Client: The target is an HTH rpiR-type domain-containing protein from Thomasclavelia, possibly just one domain of it.

Target sequence: MLIIQKMEVIKLSSNEEIIKNFILENKEQLKNLTLKQIAAKIYVSPAALVVFAKKIGYSGWNQFKEDFILELQYLNSHFQQIDAILLLIARIIS

Starting nanobody: QVQLVESGGGLVQAGGSLRLSCAASGFSISDSYAYWYRQAPGKEREWVAAIYTLTGVTRYADSVKGRFTISRDNAKNTVYLQMNSLKPEDTAVYYCNVRKLQIFGPNDNYWGQGTQVTVSA

Structure prediction before any mutation:
Amino acid sequence: MLIIQKMEVIKLSSNEEIIKNFILENKEQLKNLTLKQIAAKIYVSPAALVVFAKKIGYSGWNQFKEDFILELQYLNSHFQQIDAILLLIARIIS
Amino acid sequence: QVQLVESGGGLVQAGGSLRLSCAASGFSISDSYAYWYRQAPGKEREWVAAIYTLTGVTRYADSVKGRFTISRDNAKNTVYLQMNSLKPEDTAVYYCNVRKLQIFGPNDNYWGQGTQVTVSA
């Protein structure tokens, strides 16, 4: 099961949707960005990122980030753009 | 009973090779995020390598790129770390970690007990 699939099953708040969209749109930068840098870029607290990761079932942001970067690396090699990731999600939901 | 057991550690001279194994029981490693970590005495634990076992996609720490290879055999329920061109700074206890997503609630997060790797000059 992909993390993207789990995120579609759980109900996300407005701020959690902002976090989700940022990490999907900024895959190249994600591995180089700290928790604090991401929080500053999207105007959320660092704690909001930790709460987001825990909601997805991780112990914290770093554990979530490790798995998610690996997942994005796979999706990127098989889909050359973010639209391909979105098409994968739509296929699973339907 | 869920268990991860590392093996294959030992004493090796610099430039040598070792292959570590992480055998899982009580759950399937297929569709899992598997990691090797290491911890040298008096130092913080550091990430070494990662694999998504469903697809085989890998990542490596810069310090081990080109020398170490993570792999899996889903049929044997085992994750491997091939360590080549070993250096004294690779001396550590090596830990296997496997994370498995659950549809509801916390994800599974399993750790082995570790295996000692000692690289002599």
């Amino acid at each position: 099961m992909l993390i993207i699939q789990k995120m579609e099953v759980i109900k996300l708040s407005s701020n959690e949707e902002i976090i989700k969209n940022f990490i999907l749109e900024n895959k190249e930068q994600l591995k180089n960005l700290t928790l604090k840098q991401i929080a500053a870029k999207i105007y959320v607290s660092p704690a909001a990122l930790v709460v987001f990761a825990k909601k997805i079932g991780y112990s914290g942001w770093n554990q979530f980030k490790e798995d998610f970067i690996l997942e994005l690396q796979y999706l990127n090699s098989h889909f050359q753009q973010i639209d391909a990731i979105l098409l994968l999600i739509a296929r699973i939901i339907s | 009973q869920v268990q991860l057991v590392e093996s294959g550690g030992g004493l090796v001279q610099a430039g040598g090779s070792l292959r570590l194994s992480c055998a899982a029981s009580g759950f399937s490693i297929s569709d899992s995020y598997a990691y090797w970590y290491r911890q040298a005495p008096g130092k913080e634990r550091e990430w070494v390598a990662a694999i998504y076992t469903l697809t085989g996609v890998t990542r490596y720490a810069d310090s081990v790129k080109g020398r170490f290879t993570i792999s899996r055999d889903n049929a044997k329920n085992t994750v491997y770390l091939q360590m080549n061109s070993l250096k004294p700074e690779d001396t550590a206890v090596y830990y296997c970690n496997v994370r498995k997503l659950q549809i509801f609630g916390p994800n599974d997060n399993y750790w082995g007990q570790g295996t000692q790797v000692t690289v002599s000059a």

Where does the nanobody sit?

Consultant: It covers the target's N-terminal residues from M1, a loop around G57, and a helical stretch from Q63 to Y74 with both acidic and hydrophobic side chains. Nanobody numbering is sequential. Every structure and binding outcome here is computed, not measured.

Client: Where does a variant with binder mutations Y35I, T55M and Q102E stand against the start, our reference?

Consultant: Far behind in predicted binding, with no reliable pose. Binder Y35, in CDR1, lies against target E66 and D67, hydrogen bonding to both backbones and the D67 side chain. Isoleucine cannot make those bonds. That is a plausible cause, but binder T55, against target Y74, and binder Q102, whose backbone bonds to target K6, change too.

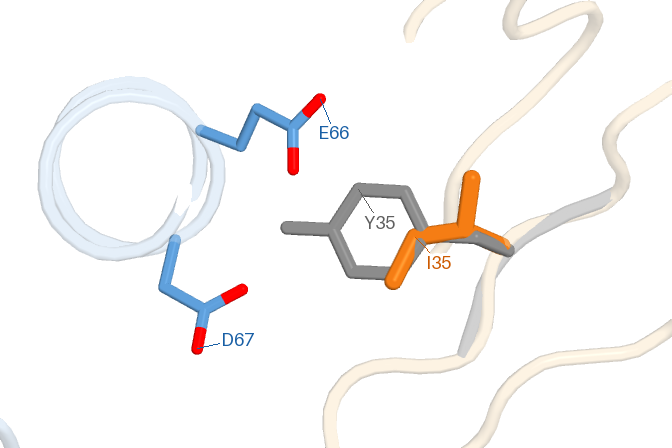
Y35I overlaid on the reference pose near target E66 and D67, with the old side chain gray, the new one orange and target residues blue. Dashes in these pictures mark polar contacts in a single prediction; some don't hold up in repeat predictions, and the text doesn't count them.

Client: I'm thinking about T55V, L101F and Q102N. Worth it?

Consultant: Probably not; binding is predicted to fall. Binder V55 and N102 keep their predecessors' contacts. In CDR3, L101 touches target M1, I3 and K6, and phenylalanine adds L2 and Y58. However, hydrogen bonds from binder D31 to target M1 and binder Y33 to target E71 disappear. The larger ring may displace its neighbours, though it isn't isolated here.

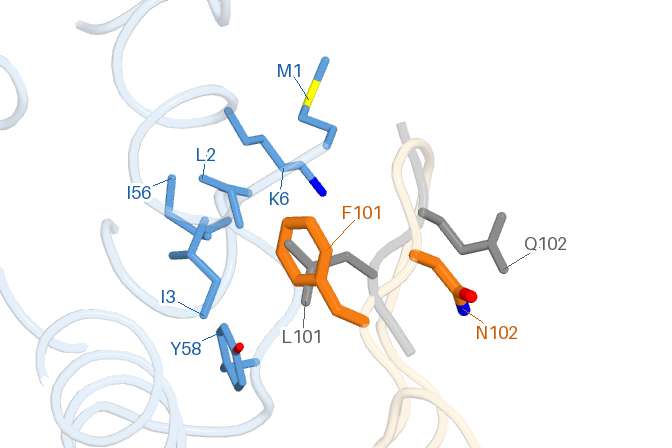
L101F and Q102N with target M1, L2, I3, K6 and Y58.

Client: Could G105L with N109S give a tighter hold?

Consultant: No, a much looser hold is predicted, and the binder has no dependable placement. Both sit in CDR3, where G105 bonds through its backbone to target K6 and N109 only grazes target Q63. Glycine may allow a turn or close approach that leucine cannot, but either mutation could contribute.

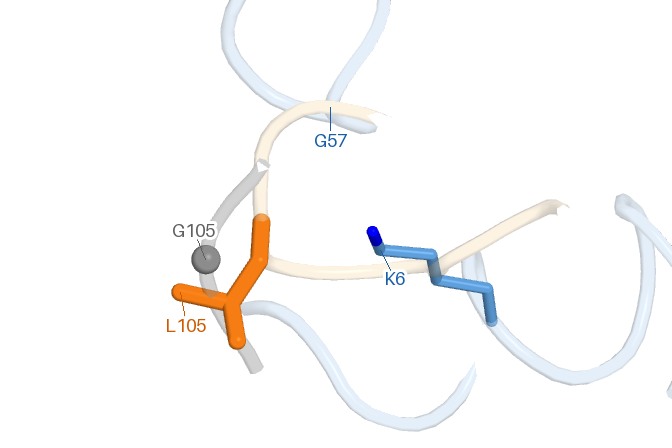
G105L overlaid on the reference pose near target K6 and G57.

Client: Would L101F alone be a gain or a loss?

Consultant: A large predicted loss, without a convincing pose. Leucine fits against target M1, I3 and K6, and I infer that a rigid aromatic ring is too bulky there. The same mutation does less harm alongside T55V and Q102N, which suggests that pair partly compensates.

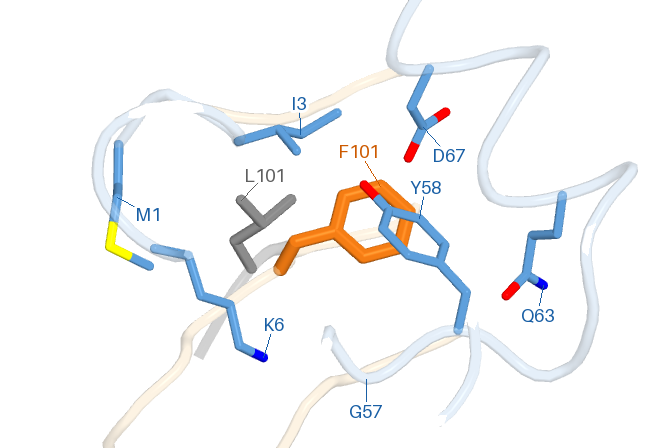
L101F overlaid on the reference pose near target M1, I3, K6 and Y58.

Client: Where does Y35G with Q102S stand?

Consultant: Far behind the reference in the predictions, with no settled pose. Glycine removes both the ring and the hydroxyl that binder Y35 presents to target E66 and D67. Serine could in principle keep the backbone bond to target K6, so I suspect the missing tyrosine more.

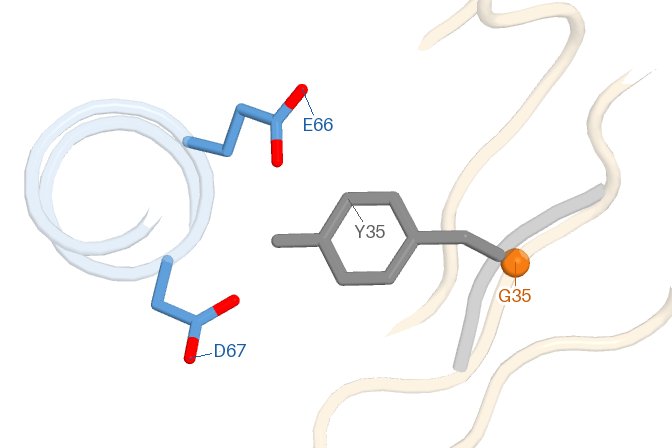
Y35G overlaid on the reference pose near target E66 and D67.

Client: Is T58H with R99F worth making?

Consultant: Probably not; predicted binding falls sharply and the placement becomes uncertain. Binder R99, in CDR3, rests against target Q63 and forms salt bridges with E66 and D67. Phenylalanine offers those acids no positive charge. That may matter more than changing binder T58, which bonds to target Q73 through its backbone.

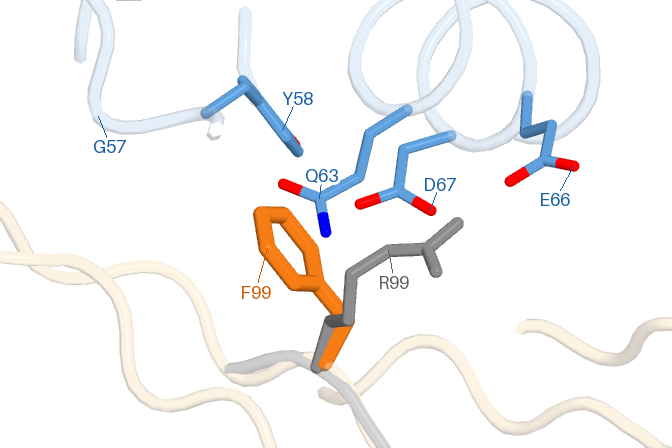
R99F overlaid on the reference pose near target Q63, E66 and D67.

Client: Could Y52L with V57L tighten the hold?

Consultant: No, the modelled hold is far looser, with no trustworthy pose. In the binder's CDR2, Y52 contacts target L2 and L70, while V57 meets target L70, Q73 and Y74. Both leucines are hydrophobic, so shape may be the trouble, but this variant can't tell us at which position.

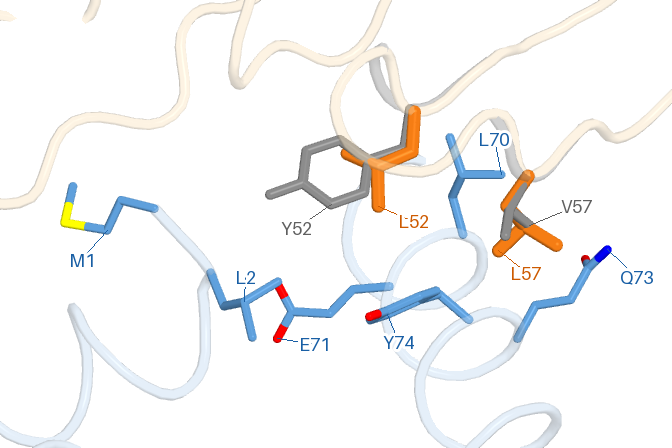
Y52L and V57L overlaid on the reference pose near target L2, L70, Q73 and Y74.

Client: Would D31V be a gain or a loss?

Consultant: A large computed loss, and no clear pose emerges. Binder D31, in CDR1, hydrogen bonds to the backbone of target M1. Valine's side chain cannot do that. As this is the only mutation, the position seems to need a polar partner for that backbone.

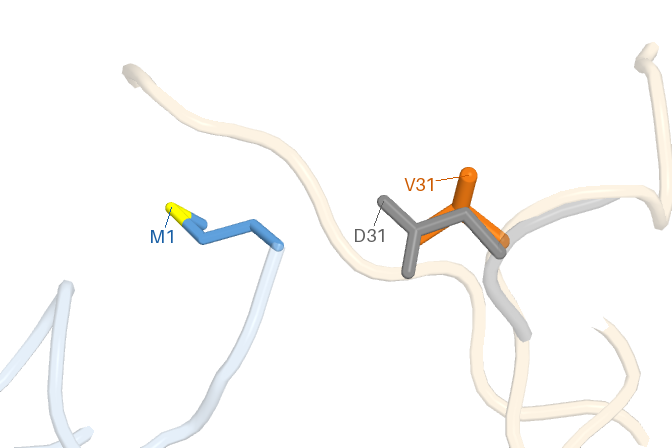
D31V overlaid on the reference pose near target M1.

Client: How does a variant with Y35D, T58I and R99W compare with the reference?

Consultant: It is predicted to be far behind, and cannot be placed reliably. Tryptophan removes the binder's salt bridges to target E66 and D67, while aspartate brings a negative charge toward the same acids. Repulsion is plausible, although the mutation beside target Q73, T58I, can't be judged separately.

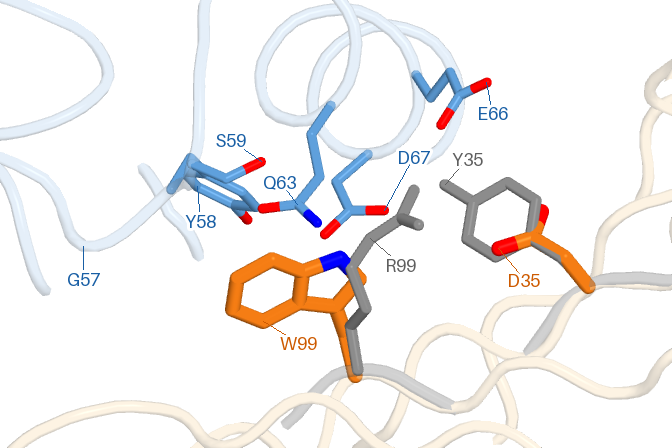
Y35D and R99W overlaid on the reference pose near target Q63, E66 and D67.

Client: What about Y35K with V57T? Worth it?

Consultant: Probably not; binding is expected to drop steeply, with no firm pose. Lysine might seem suited to target E66 and D67, but a flexible, charged chain may not replace tyrosine's flat packing and hydrogen bonds. V57T also puts a hydroxyl near target L70, Q73 and Y74, so this pair alone leaves the cause open.

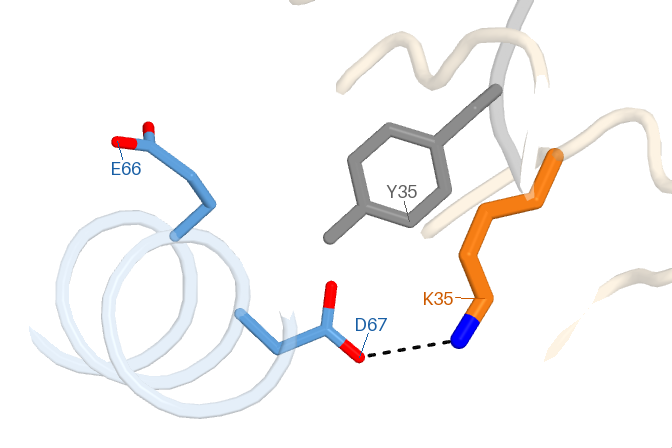
Y35K with target E66 and D67.

Client: Could V57T with Q102N give a tighter hold?

Consultant: Yes, a tighter hold is predicted, and this becomes the reference. Binder T57 stays against target Q73 and Y74 but leaves L70, while binder N102 keeps the backbone bond to target K6. Those contacts don't explain the gain, and neither mutation can take sole credit. Since V57T is acceptable here, Y35K looks the likelier culprit in the previous variant.

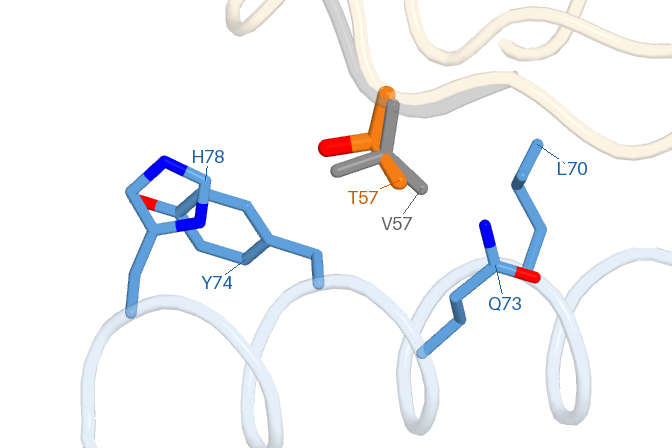
V57T with target L70, Q73, Y74 and H78.

Client: Would D31N, Y52N and R99N together be a gain or a loss?

Consultant: A heavy predicted loss, leaving no credible pose. Asparagine might preserve binder D31's bond to the target M1 backbone. But it offers target L70 much less hydrophobic surface than binder Y52 does, and it cannot replace binder R99's salt bridges to target E66 and D67. Any of the three could contribute.

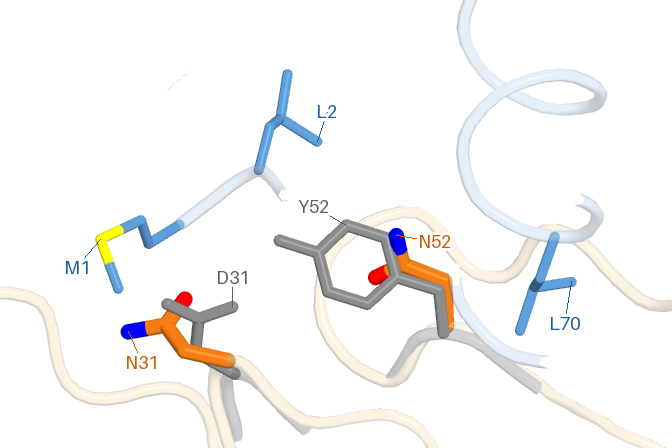
Y52N and D31N overlaid on the reference pose near target M1, L2 and L70.

Client: Where does T55V alone stand?

Consultant: Ahead of the reference in predicted binding, so it is carried forward. This CDR2 position lies against target Y74 before and after. Valine swaps threonine's hydroxyl for a methyl group while keeping its shape, which probably suits the aromatic ring better. Binder L101 also picks up contact with target L2.

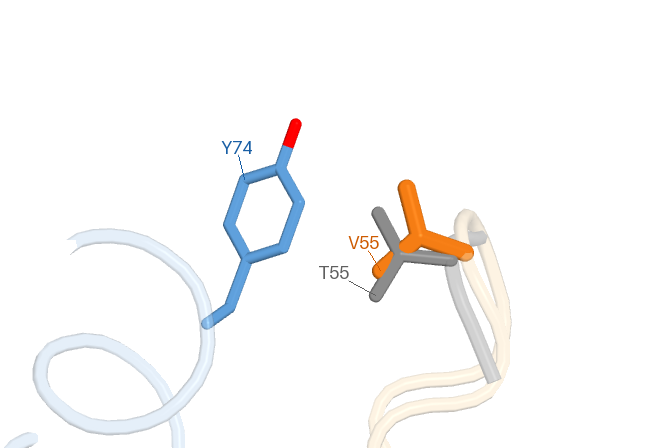
T55V with target Y74.

Client: I'm considering L101Y. Is it worthwhile?

Consultant: Probably not; computed binding falls a long way, and the pose is unresolved. Binder L101 now nestles against target M1, L2 and I3. Tyrosine fares as phenylalanine does alone, supporting the idea that this spot accommodates aromatic rings poorly.

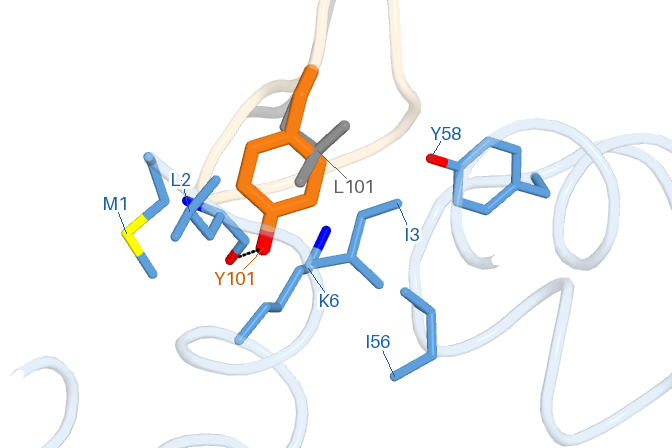
L101Y with target M1, L2, I3, K6 and Y58.

Client: Could Y52L with L101V strengthen the hold?

Consultant: Yes, the modelled hold is tighter, and both mutations join the reference. Binder V101 touches target M1 and K6 and forms a backbone-to-backbone hydrogen bond with M1, while binder Y33 gains a bond to the target I3 backbone. A smaller side chain may let the target's N-terminus come closer.

Binder L52 keeps target L2 and L70 and adds Y74. The two contributions can't be separated, but leucine is evidently acceptable here, so the earlier loss with Y52L may reflect V57L or the different surrounding sequence.

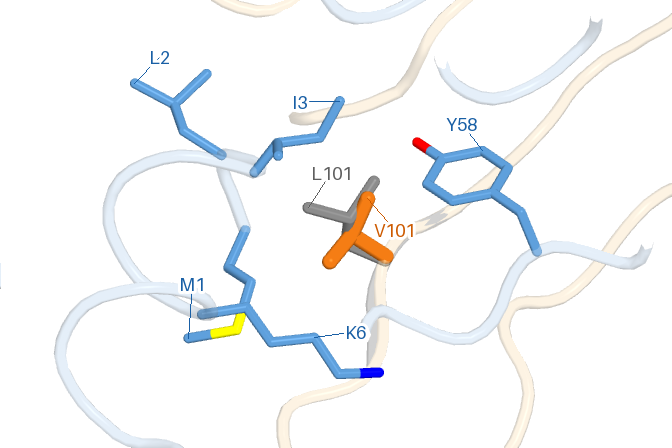
L101V with target M1, L2, I3, K6 and Y58.

Client: Would V55Y, T58A and I103L be a gain or a loss?

Consultant: A predicted gain, and all three are kept. Binder Y55 reaches target L2 as well as Y74. Binder A58 retains the backbone bond to target Q73, and binder L103, like isoleucine, touches target M1 and V9. Elsewhere, binder V101 gains contact with target Y58, while binder G105 and N107 lose their hydrogen bonds to target K6. The tyrosine's wider reach may help, but its effect isn't isolated.

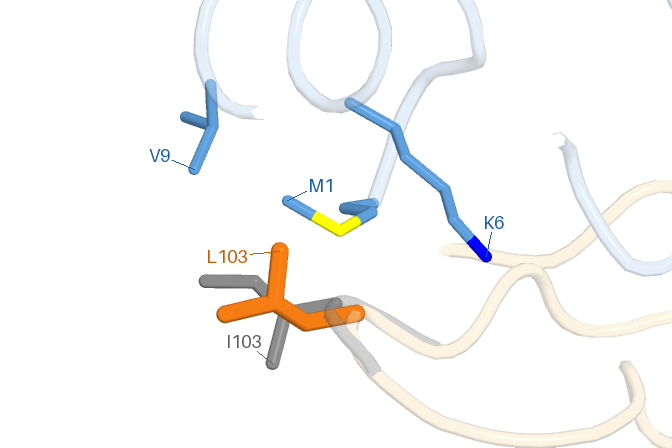
I103L with target M1, K6 and V9.

Client: Which design is best overall?

Consultant: That one, which is predicted to bind far better than the start and has a confidently modelled interface. It carries Y52L, T55Y, V57T, T58A, L101V, Q102N and I103L.

Final sequence: QVQLVESGGGLVQAGGSLRLSCAASGFSISDSYAYWYRQAPGKEREWVAAILTLYGTARYADSVKGRFTISRDNAKNTVYLQMNSLKPEDTAVYYCNVRKVNLFGPNDNYWGQGTQVTVSA

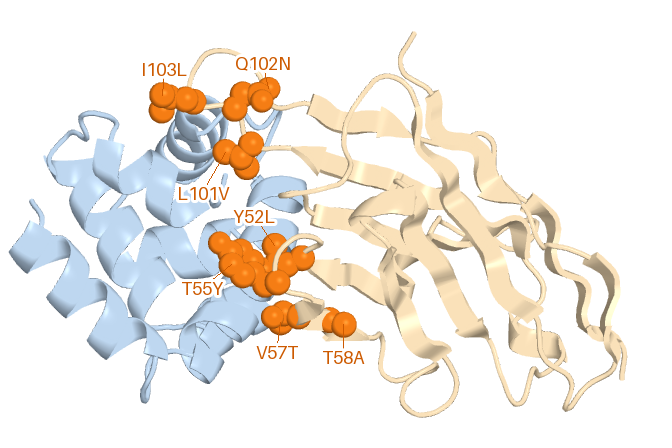
The whole final complex, with the target pale blue, the binder pale orange and side chains that differ from the start as orange spheres.

Client: So what does this target want from a binder?

Consultant: At target E66 and D67, the predictions favor binder Y35 for packing and hydrogen bonds and R99 for salt bridges, though neither is ever mutated alone. Binder Y33 and Y37 add hydrogen bonds along that acidic stretch. Over target L2, L70 and Y74, they favor hydrophobic or aromatic surface from binder L52 and Y55, flanked by the small T57 and the backbone bond of A58.

At the target's N-terminus, they favor binder D31 as a hydrogen bond partner, with aliphatic side chains at binder positions 101 and 103, compact at 101. They argue against an aromatic ring at 101 or valine at 31 and, less directly, against replacing binder Y35, removing the charge at 99, or putting leucine at 57 or 105.